Mutating a minibinder against an anti-sigma factor antagonist

The target is an anti-sigma factor antagonist from Planctomycetota.

Target sequence: MTTDSLYVTREVGDVTVVSFQQSQILDAMTIERMGTTLKALIEGKANGRFVFDFSHVTYMSSSALGMLIGLQRRILQEQAQLKLCGVRDDIMEVFRITKLDTVFDIYKDIRATTEAFRKNL

Starting binder sequence: SEDDDSEGGRRRRRRLRRRLRRKLREFRRRARPEFAPFADDIEERVEATEDPEDLEILLEFLTAALAQLA

The predicted pose of the binder on its target:
């Protein structure tokens, strides 16, 4: 029961994979709920290893992009690690405009992220 | 857009940059030290960007990012 269907979680070894289920992440109330529950997930696993999978996401509002800053702040606070994957080219362009591409460690897909974690990268 | 080379367009960019600089100062004040390189990258982007629509994207993003640091 990972907040109705905003995202699903699964464990791959010691890695928690969060797969976003919404194709468009733009509603302010949805973003707030998503942010709140993901922050709780991160707090619940200090030193945790997390993957955010964007492969189903086709649009993100500025509020959704801002949410990623709040989540990264929490990752740093918990001494956790976060990798992103599945970011479409058009969303990657917005990541470049906002410099989020310099904040996050971004991979092609879930397999690439879990392999990177396995190699302690 | 192509009509942003007018005096009105230049004035709009100046206002957007002024707001962006103000929000960036606040972001630097509230953010953890690990975000300092990111803030430097944003500052460079703000000063180099001529497209007012990209400046609007940056302003909306930085506003939302600041709300996360409240």
């Amino acid at each position: 029961m990972t907040t109705d269907s905003l995202y699903v979680t699964r464990e791959v070894g010691d890695v928690t994979v969060v797969s976003f289920q919404q194709s468009q992440i733009l509603d302010a109330m949805t973003i707030e709920r998503m942010g709140t529950t993901l922050k709780a997930l991160i707090e619940g696993k200090a030193n945790g290893r997390f993957v955010f999978d964007f492969s189903h996401v086709t649009y993100m509002s500025s509020s959704a992009l801002g949410m990623l800053i709040g989540l990264q702040r929490r990752i740093l606070q918990e001494q956790a690690q976060l990798k992103l994957c599945g970011v479409r080219d058009d969303i990657m362009e917005v990541f470049r405009i906002t410099k989020l591409d310099t904040v996050f460690d971004i991979y092609k897909d879930i397999r690439a992220t879990t392999e990177a974690f396995r190699k302690n990268l | 857009s192509e009509d942003d080379d007018s005096e009105g367009g230049r004035r709009r960019r100046r206002r957007l940059r002024r707001r962006l600089r103000r929000k960036l100062r606040e972001f630097r004040r509230r953010a953890r030290p690990e975000f300092a390189p990111f803030a430097d990258d944003i500052e460079e982007r703000v000063e180099a960007t001529e497209d007012p629509e990209d400046l609007e994207i940056l302003l909306e993003f930085l506003t939302a990012a600041l709300a996360q640091l409240a």

All structures here are computed, and each outcome comes from comparing predicted interfaces rather than from measurement.

D54E/A64L leaves the starting design a much weaker binder in the prediction. Both binder residues sit in helix 3, where D54 grazes target I97 and A64 lies lightly against target S62, S63 and G66. The mutant cannot be placed reliably on the target. Leucine may be too bulky so near the target helix, but its effect cannot be separated from that of D54E. The starting sequence remains the working design.

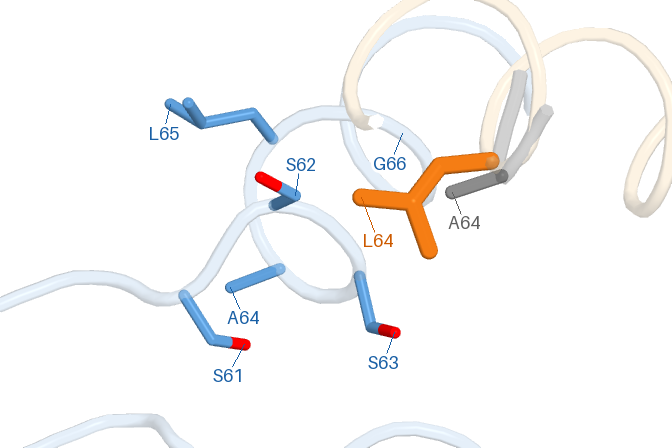
A64L overlaid on the earlier pose near target S62, S63 and G66, with the old side chain gray, the new one orange and target residues blue. Only one of the repeated predictions is pictured each time, with dashes for its possible hydrogen bonds; some don't hold up in repeat predictions, and the text doesn't count them.

F61H/L69Q against the target: predicted to be strongly unfavorable. In binder helix 3, F61 rests on a nonpolar patch of target L65, G66, I69, T98 and L100, while binder L69 only brushes target I69 and R73. No dependable binding mode emerges. Both replacements are more polar, and histidine probably suits that patch poorly. Neither is kept.

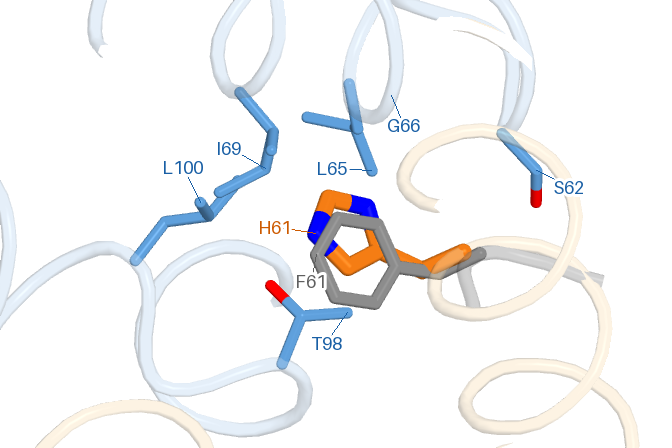
F61H overlaid on the earlier pose, with target L65, G66, I69, T98 and L100.

As a result of A64W, much of the predicted affinity for the target is lost. The binder's small alanine fits beside target S62, S63 and G66, whereas the tryptophan mutant has no convincing placement. This single mutation suggests that there is too little room for a large ring, and A64 stays.

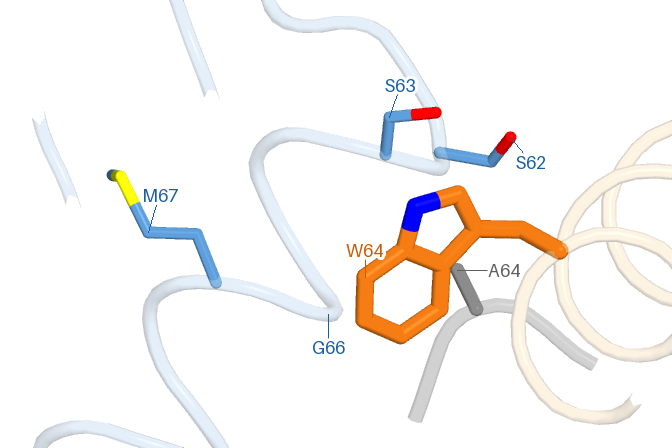
A64W beside target S62, S63, G66 and M67.

The E34Q mutant is one to drop; it is predicted to bind the target far worse. E34, in a binder loop, lies against target L76, but Q34 only skims target E93. Binder R32 and F35 also lose target L76, and R32 loses target Q77. Glutamine is about the size of glutamate, so the missing negative charge is the likely cause.

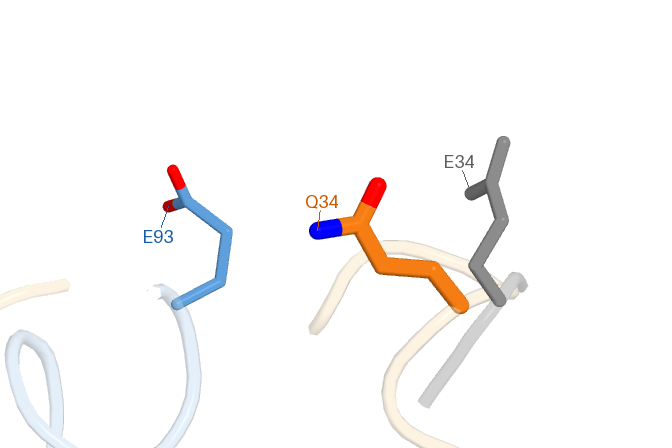
E34Q and target E93, with the old binder overlaid on the new pose.

The L58R/E60H mutant is expected to lose affinity for the target. In binder helix 3, L58 touches target I97 and E60 hydrogen-bonds to target S62. The mutant docks differently: R58 hydrogen-bonds to target S62 and S63, and H60 has no lasting partner. The new polar bonds apparently do not make up for the original arrangement, and the working design stands.

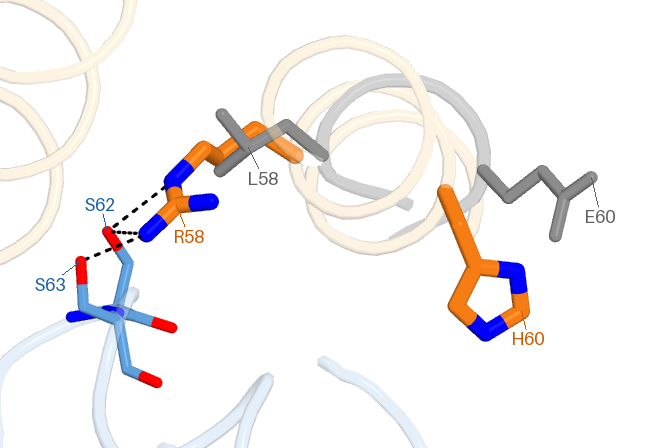
L58R/E60H near target S62 and S63, with the old binder overlaid on the new pose.

The predicted effect of F35Q/A65V on binding is strongly negative. Binder loop residue F35 covers target I69, Q72, R73 and L76, and A65 in binder helix 3 also meets target I69. The mutant yields no trustworthy complex. Loss of the aromatic ring, crowding by valine or both could be responsible, and the pair is discarded.

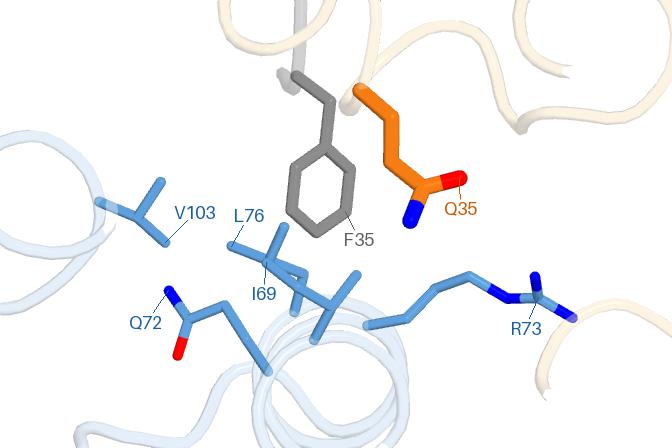
F35Q with target I69, Q72, R73, L76 and V103.

F35G/R45L leaves the design a far weaker binder, as computed. Glycine removes the same loop ring. Leucine replaces R45 in binder helix 2, which lies against target I97 and K99 and hydrogen-bonds to the I97 backbone. R45L takes away a positive charge close to K99, but the new side chain cannot form that bond. With no reliable structure for the mutant, the share of each mutation is unknown. Neither carries forward.

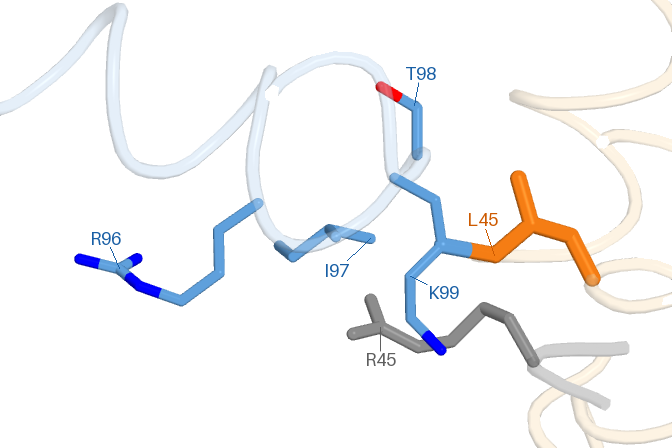
R45L with target R96, I97, T98 and K99.

D54Y at this target: highly unfavorable in the prediction. Binder D54 only just reaches target I97, yet tyrosine here leaves no well-defined complex. That faint contact does not explain so large a loss, though added bulk or the missing charge may matter. D54 is retained.

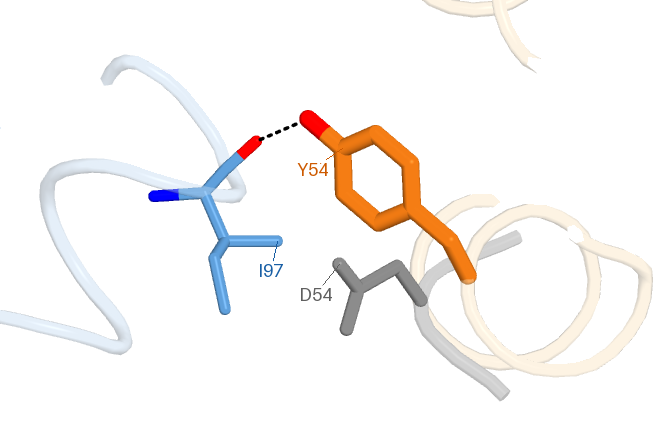
D54Y beside target I97.

With I42M/L58T, modelled affinity toward the target falls steeply. I42 in binder helix 2 sits against target T98 and K99, and binder L58 against target I97. The mutant finds no secure position. Methionine is longer and more flexible, and threonine smaller and more polar, so either could loosen the fit along this stretch. The working design is unchanged.

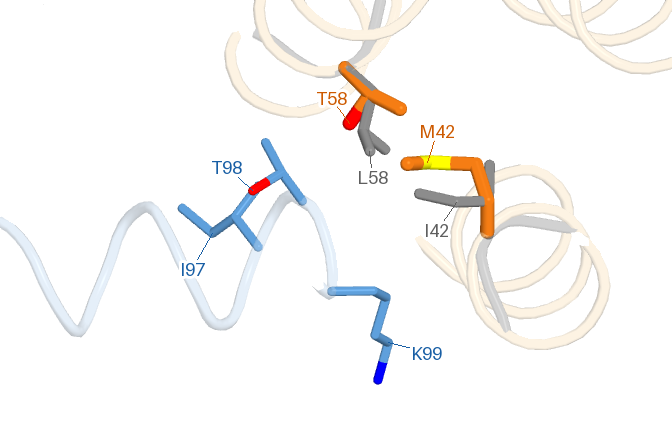
I42M/L58T overlaid on the earlier pose, with target I97, T98 and K99.

The L58V/Q68V mutant is dropped; its computed binding is far worse. Binder V58 still meets target I97. Q68, in binder helix 3, hydrogen-bonds to target K39 and lies across target G66, M67 and G70, all of which V68 merely grazes. The bond from binder E60 to target S62 also goes. Binder F38 gains target L100 and binder L69 gains target R73, apparently too little to compensate.

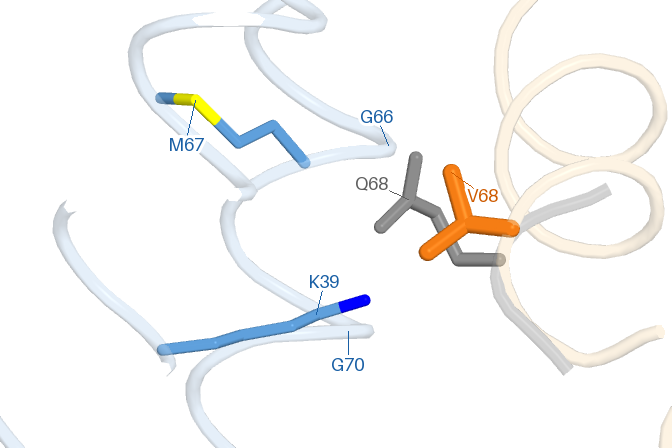
Q68V with target K39, G66, M67 and G70.

The Q68A mutant is predicted to lose much of its affinity. Alanine gives up the hydrogen bond to target K39 and scarcely reaches target G66, M67 and G70, while binder R32 loses target L76. Binder L69 settles onto target I69 and R73, adding a backbone hydrogen bond to R73. Shortening Q68 is enough by itself for a large loss, probably because its reach and amide are useful. Q68 stays.

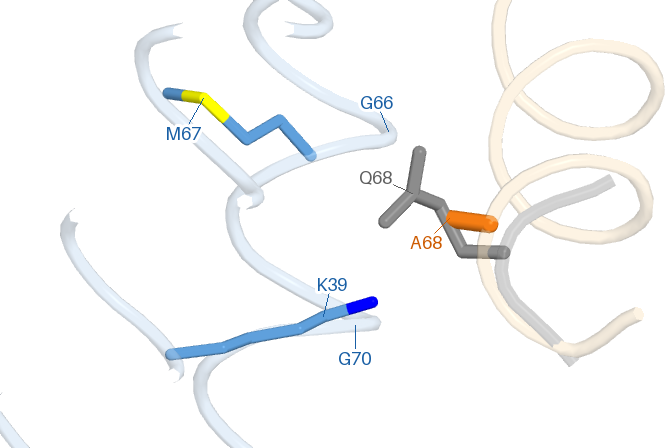
Q68A with target K39, G66, M67 and G70.

The computed effect of Q68N/L69F on binding is sharply negative. Binder N68 keeps the amide but is one carbon shorter, and of glutamine's partners it holds only target G66. Binder F69 presses on target I69 and R73, which leucine only brushed. Elsewhere, binder F38 gains target L100 and binder L58 gains target T98, while binder R32 leaves target L76 and binder R45 loses its bond to the target I97 backbone. The result fits a need for glutamine's length, although the new ring may share the blame. Both mutations are set aside.

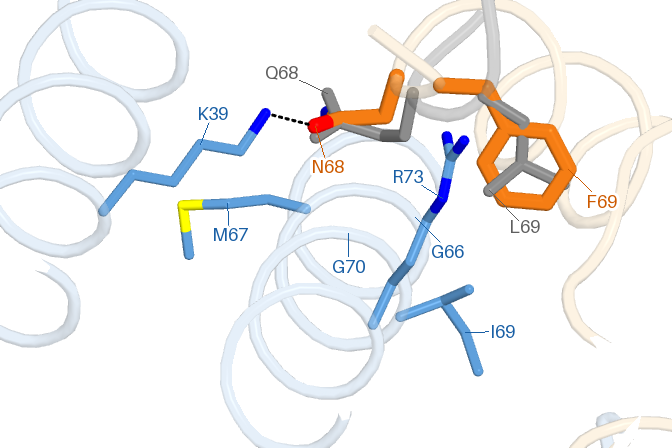
Q68N/L69F with target K39, G66, M67, I69, G70 and R73.

F61W/A64T leaves the design a much poorer binder by prediction. Both binder side chains grow, one over the nonpolar patch around target L65, I69 and L100, the other beside target S62, S63 and G66. The mutant has no credible docked arrangement. Crowding at either site is plausible, and the working design keeps F61 and A64.

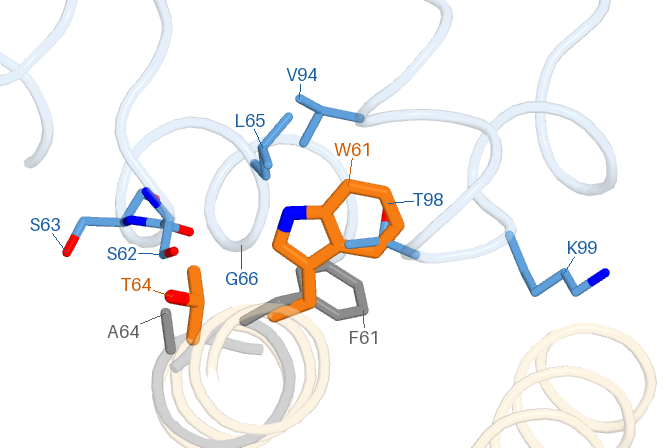
F61W/A64T overlaid on the earlier pose, with target S62, S63, L65, G66, V94, T98 and K99.

E34D against the target: predicted to be favorable. The shorter acid in the binder loop still rests on target L76. Binder R32 and F35 let go of L76, and R32 also of target Q77, but binder F38 now reaches target L100 and binder L69 closes onto target I69 and R73. E34Q shed the same R32 and F35 contacts and fared badly, so those losses alone do not seem to decide the outcome. Keeping the negative charge on a shorter side chain may let the binder sit more snugly near the positive R73. The E34D mutant becomes the working design.

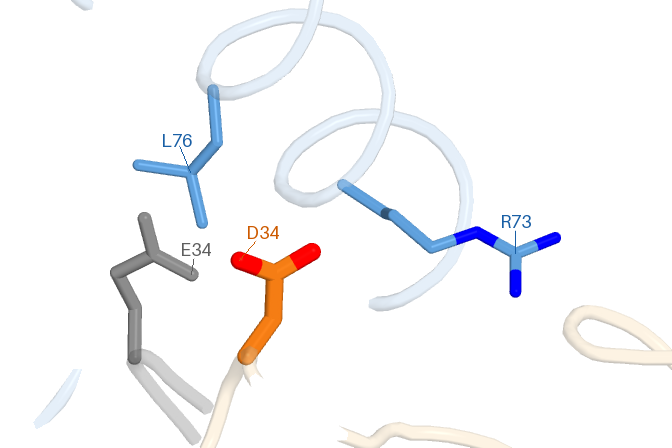
E34D with target R73 and L76.

As a result of L58D, expected affinity toward the target drops heavily. Binder L58 offers a nonpolar surface to target I97, and with aspartate in its place the binder cannot be positioned with any certainty. A charged group would probably have to shed water against that isoleucine with no polar partner in return. L58 is retained.

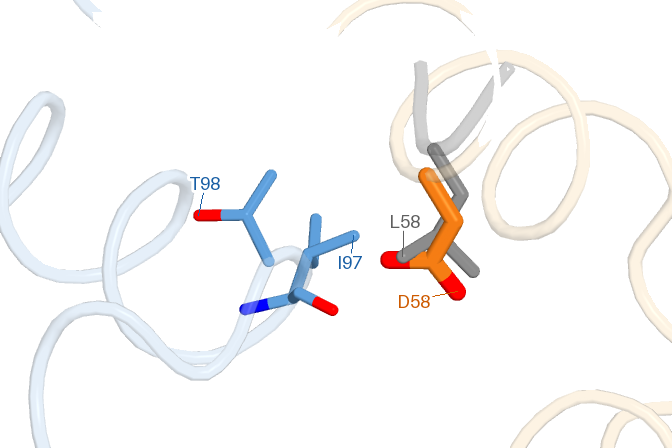
L58D overlaid on the earlier pose, with target I97 and T98.

The D34A mutant is discarded; it binds the target far worse in the model. Binder D34 lies on target L76, whereas A34 makes no persistent contact. Binder F35 loses target Q72, and farther away binder D54 and I57 both come off target I97. Together with E34Q, this points to a need for negative charge at this loop position.

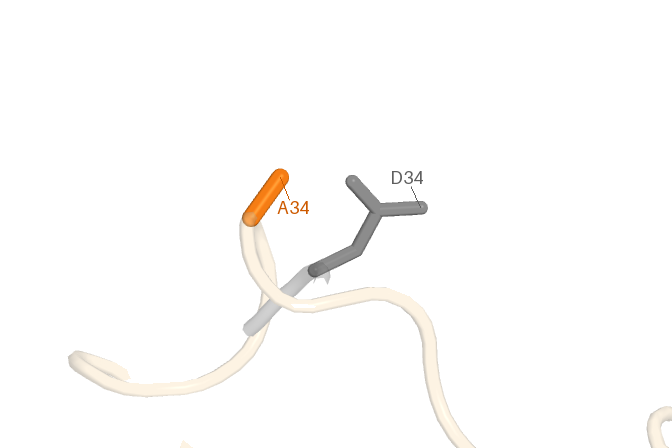
D34A, with the old binder overlaid on the new pose and no target residue near enough to be drawn.

The L69E mutant is expected to lose a great deal of affinity. In the working design, binder L69 sits against target I69 and R73, but E69 only skims R73 and forms no salt bridge with it. Three contacts return, from binder R32, F35 and Q68 to target R73, L76 and G70 respectively, without rescuing the mutant. Nonpolar cover seems to be worth more here than an opposite charge beside the arginine, so leucine stays.

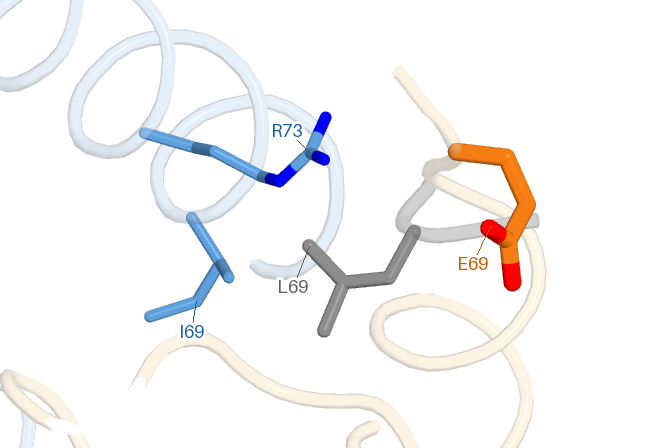
L69E with target I69 and R73.

The predicted effect of R45N/L58I on binding is positive. In the working design, binder R45 hydrogen-bonds to the backbone of target R96 and I97, but holds its positive charge close to target K99. N45 gives up the R96 bond while keeping the I97 bond and the contact with K99, now without the like charge. Binder I58 meets target I97 as leucine did, and binder I42 loses target T98. Relief of charge repulsion is a reasonable explanation, but isoleucine may also fit better, and neither mutation is tested alone. Both are carried forward.

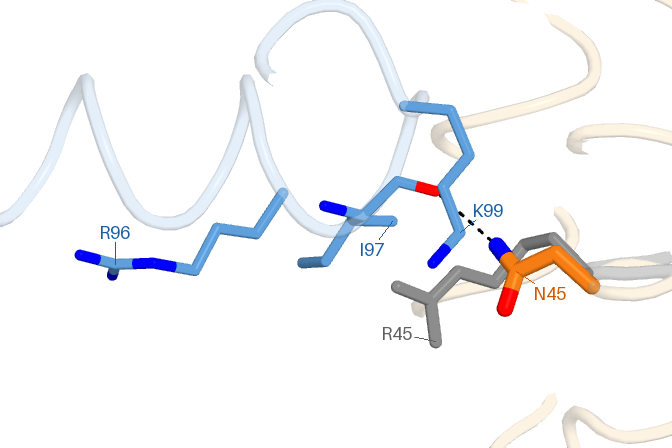
R45N with target R96, I97 and K99.

The best design overall is E34D/R45N/L58I. It is predicted to bind far better than the starting sequence, and its interface is modelled with confidence.

Final binder sequence: SEDDDSEGGRRRRRRLRRRLRRKLREFRRRARPDFAPFADDIEENVEATEDPEDLEIILEFLTAALAQLA

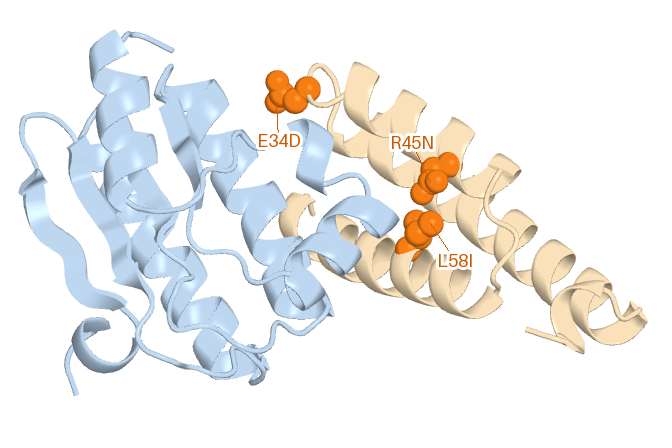
The whole final complex, with the target pale blue, the binder pale orange and the E34D, R45N and L58I side chains as orange spheres.

The predictions favor a binder that covers the nonpolar surface around target I69 with three phenylalanines. All three touch I69, with binder F35 extending to target Q72 and R73, binder F38 to target K99, L100 and V103, and binder F61 to target L65, T98 and L100. Binder A65 and L69 complete that cover. Every mutant that replaces F35 or F61 fares badly, although each carries a second mutation, and the case for F38 rests on its contacts alone. Target I97 is met by binder D54, I57 and I58, and the predictions favor leucine or isoleucine at position 58.

Around this core, the favored polar residues have particular charges and lengths. Binder position 34 does best with an acid, preferably aspartate, which in the final model forms a salt bridge with target R73. At binder position 45, asparagine bonds to the target I97 backbone without setting a positive charge beside target K99, though its gain is seen only together with L58I. Binder position 68 favors glutamine over the shorter side chains tried, probably for its reach across target G66 and M67, since its bond to target K39 is absent from the final model. Binder D41, never mutated, supplies a hydrogen bond to target T102.

On the binder, the predictions argue against large rings at positions 54 and 64, acids at the nonpolar positions 58 and 69, a neutral residue at position 34 and a shortened side chain at position 68.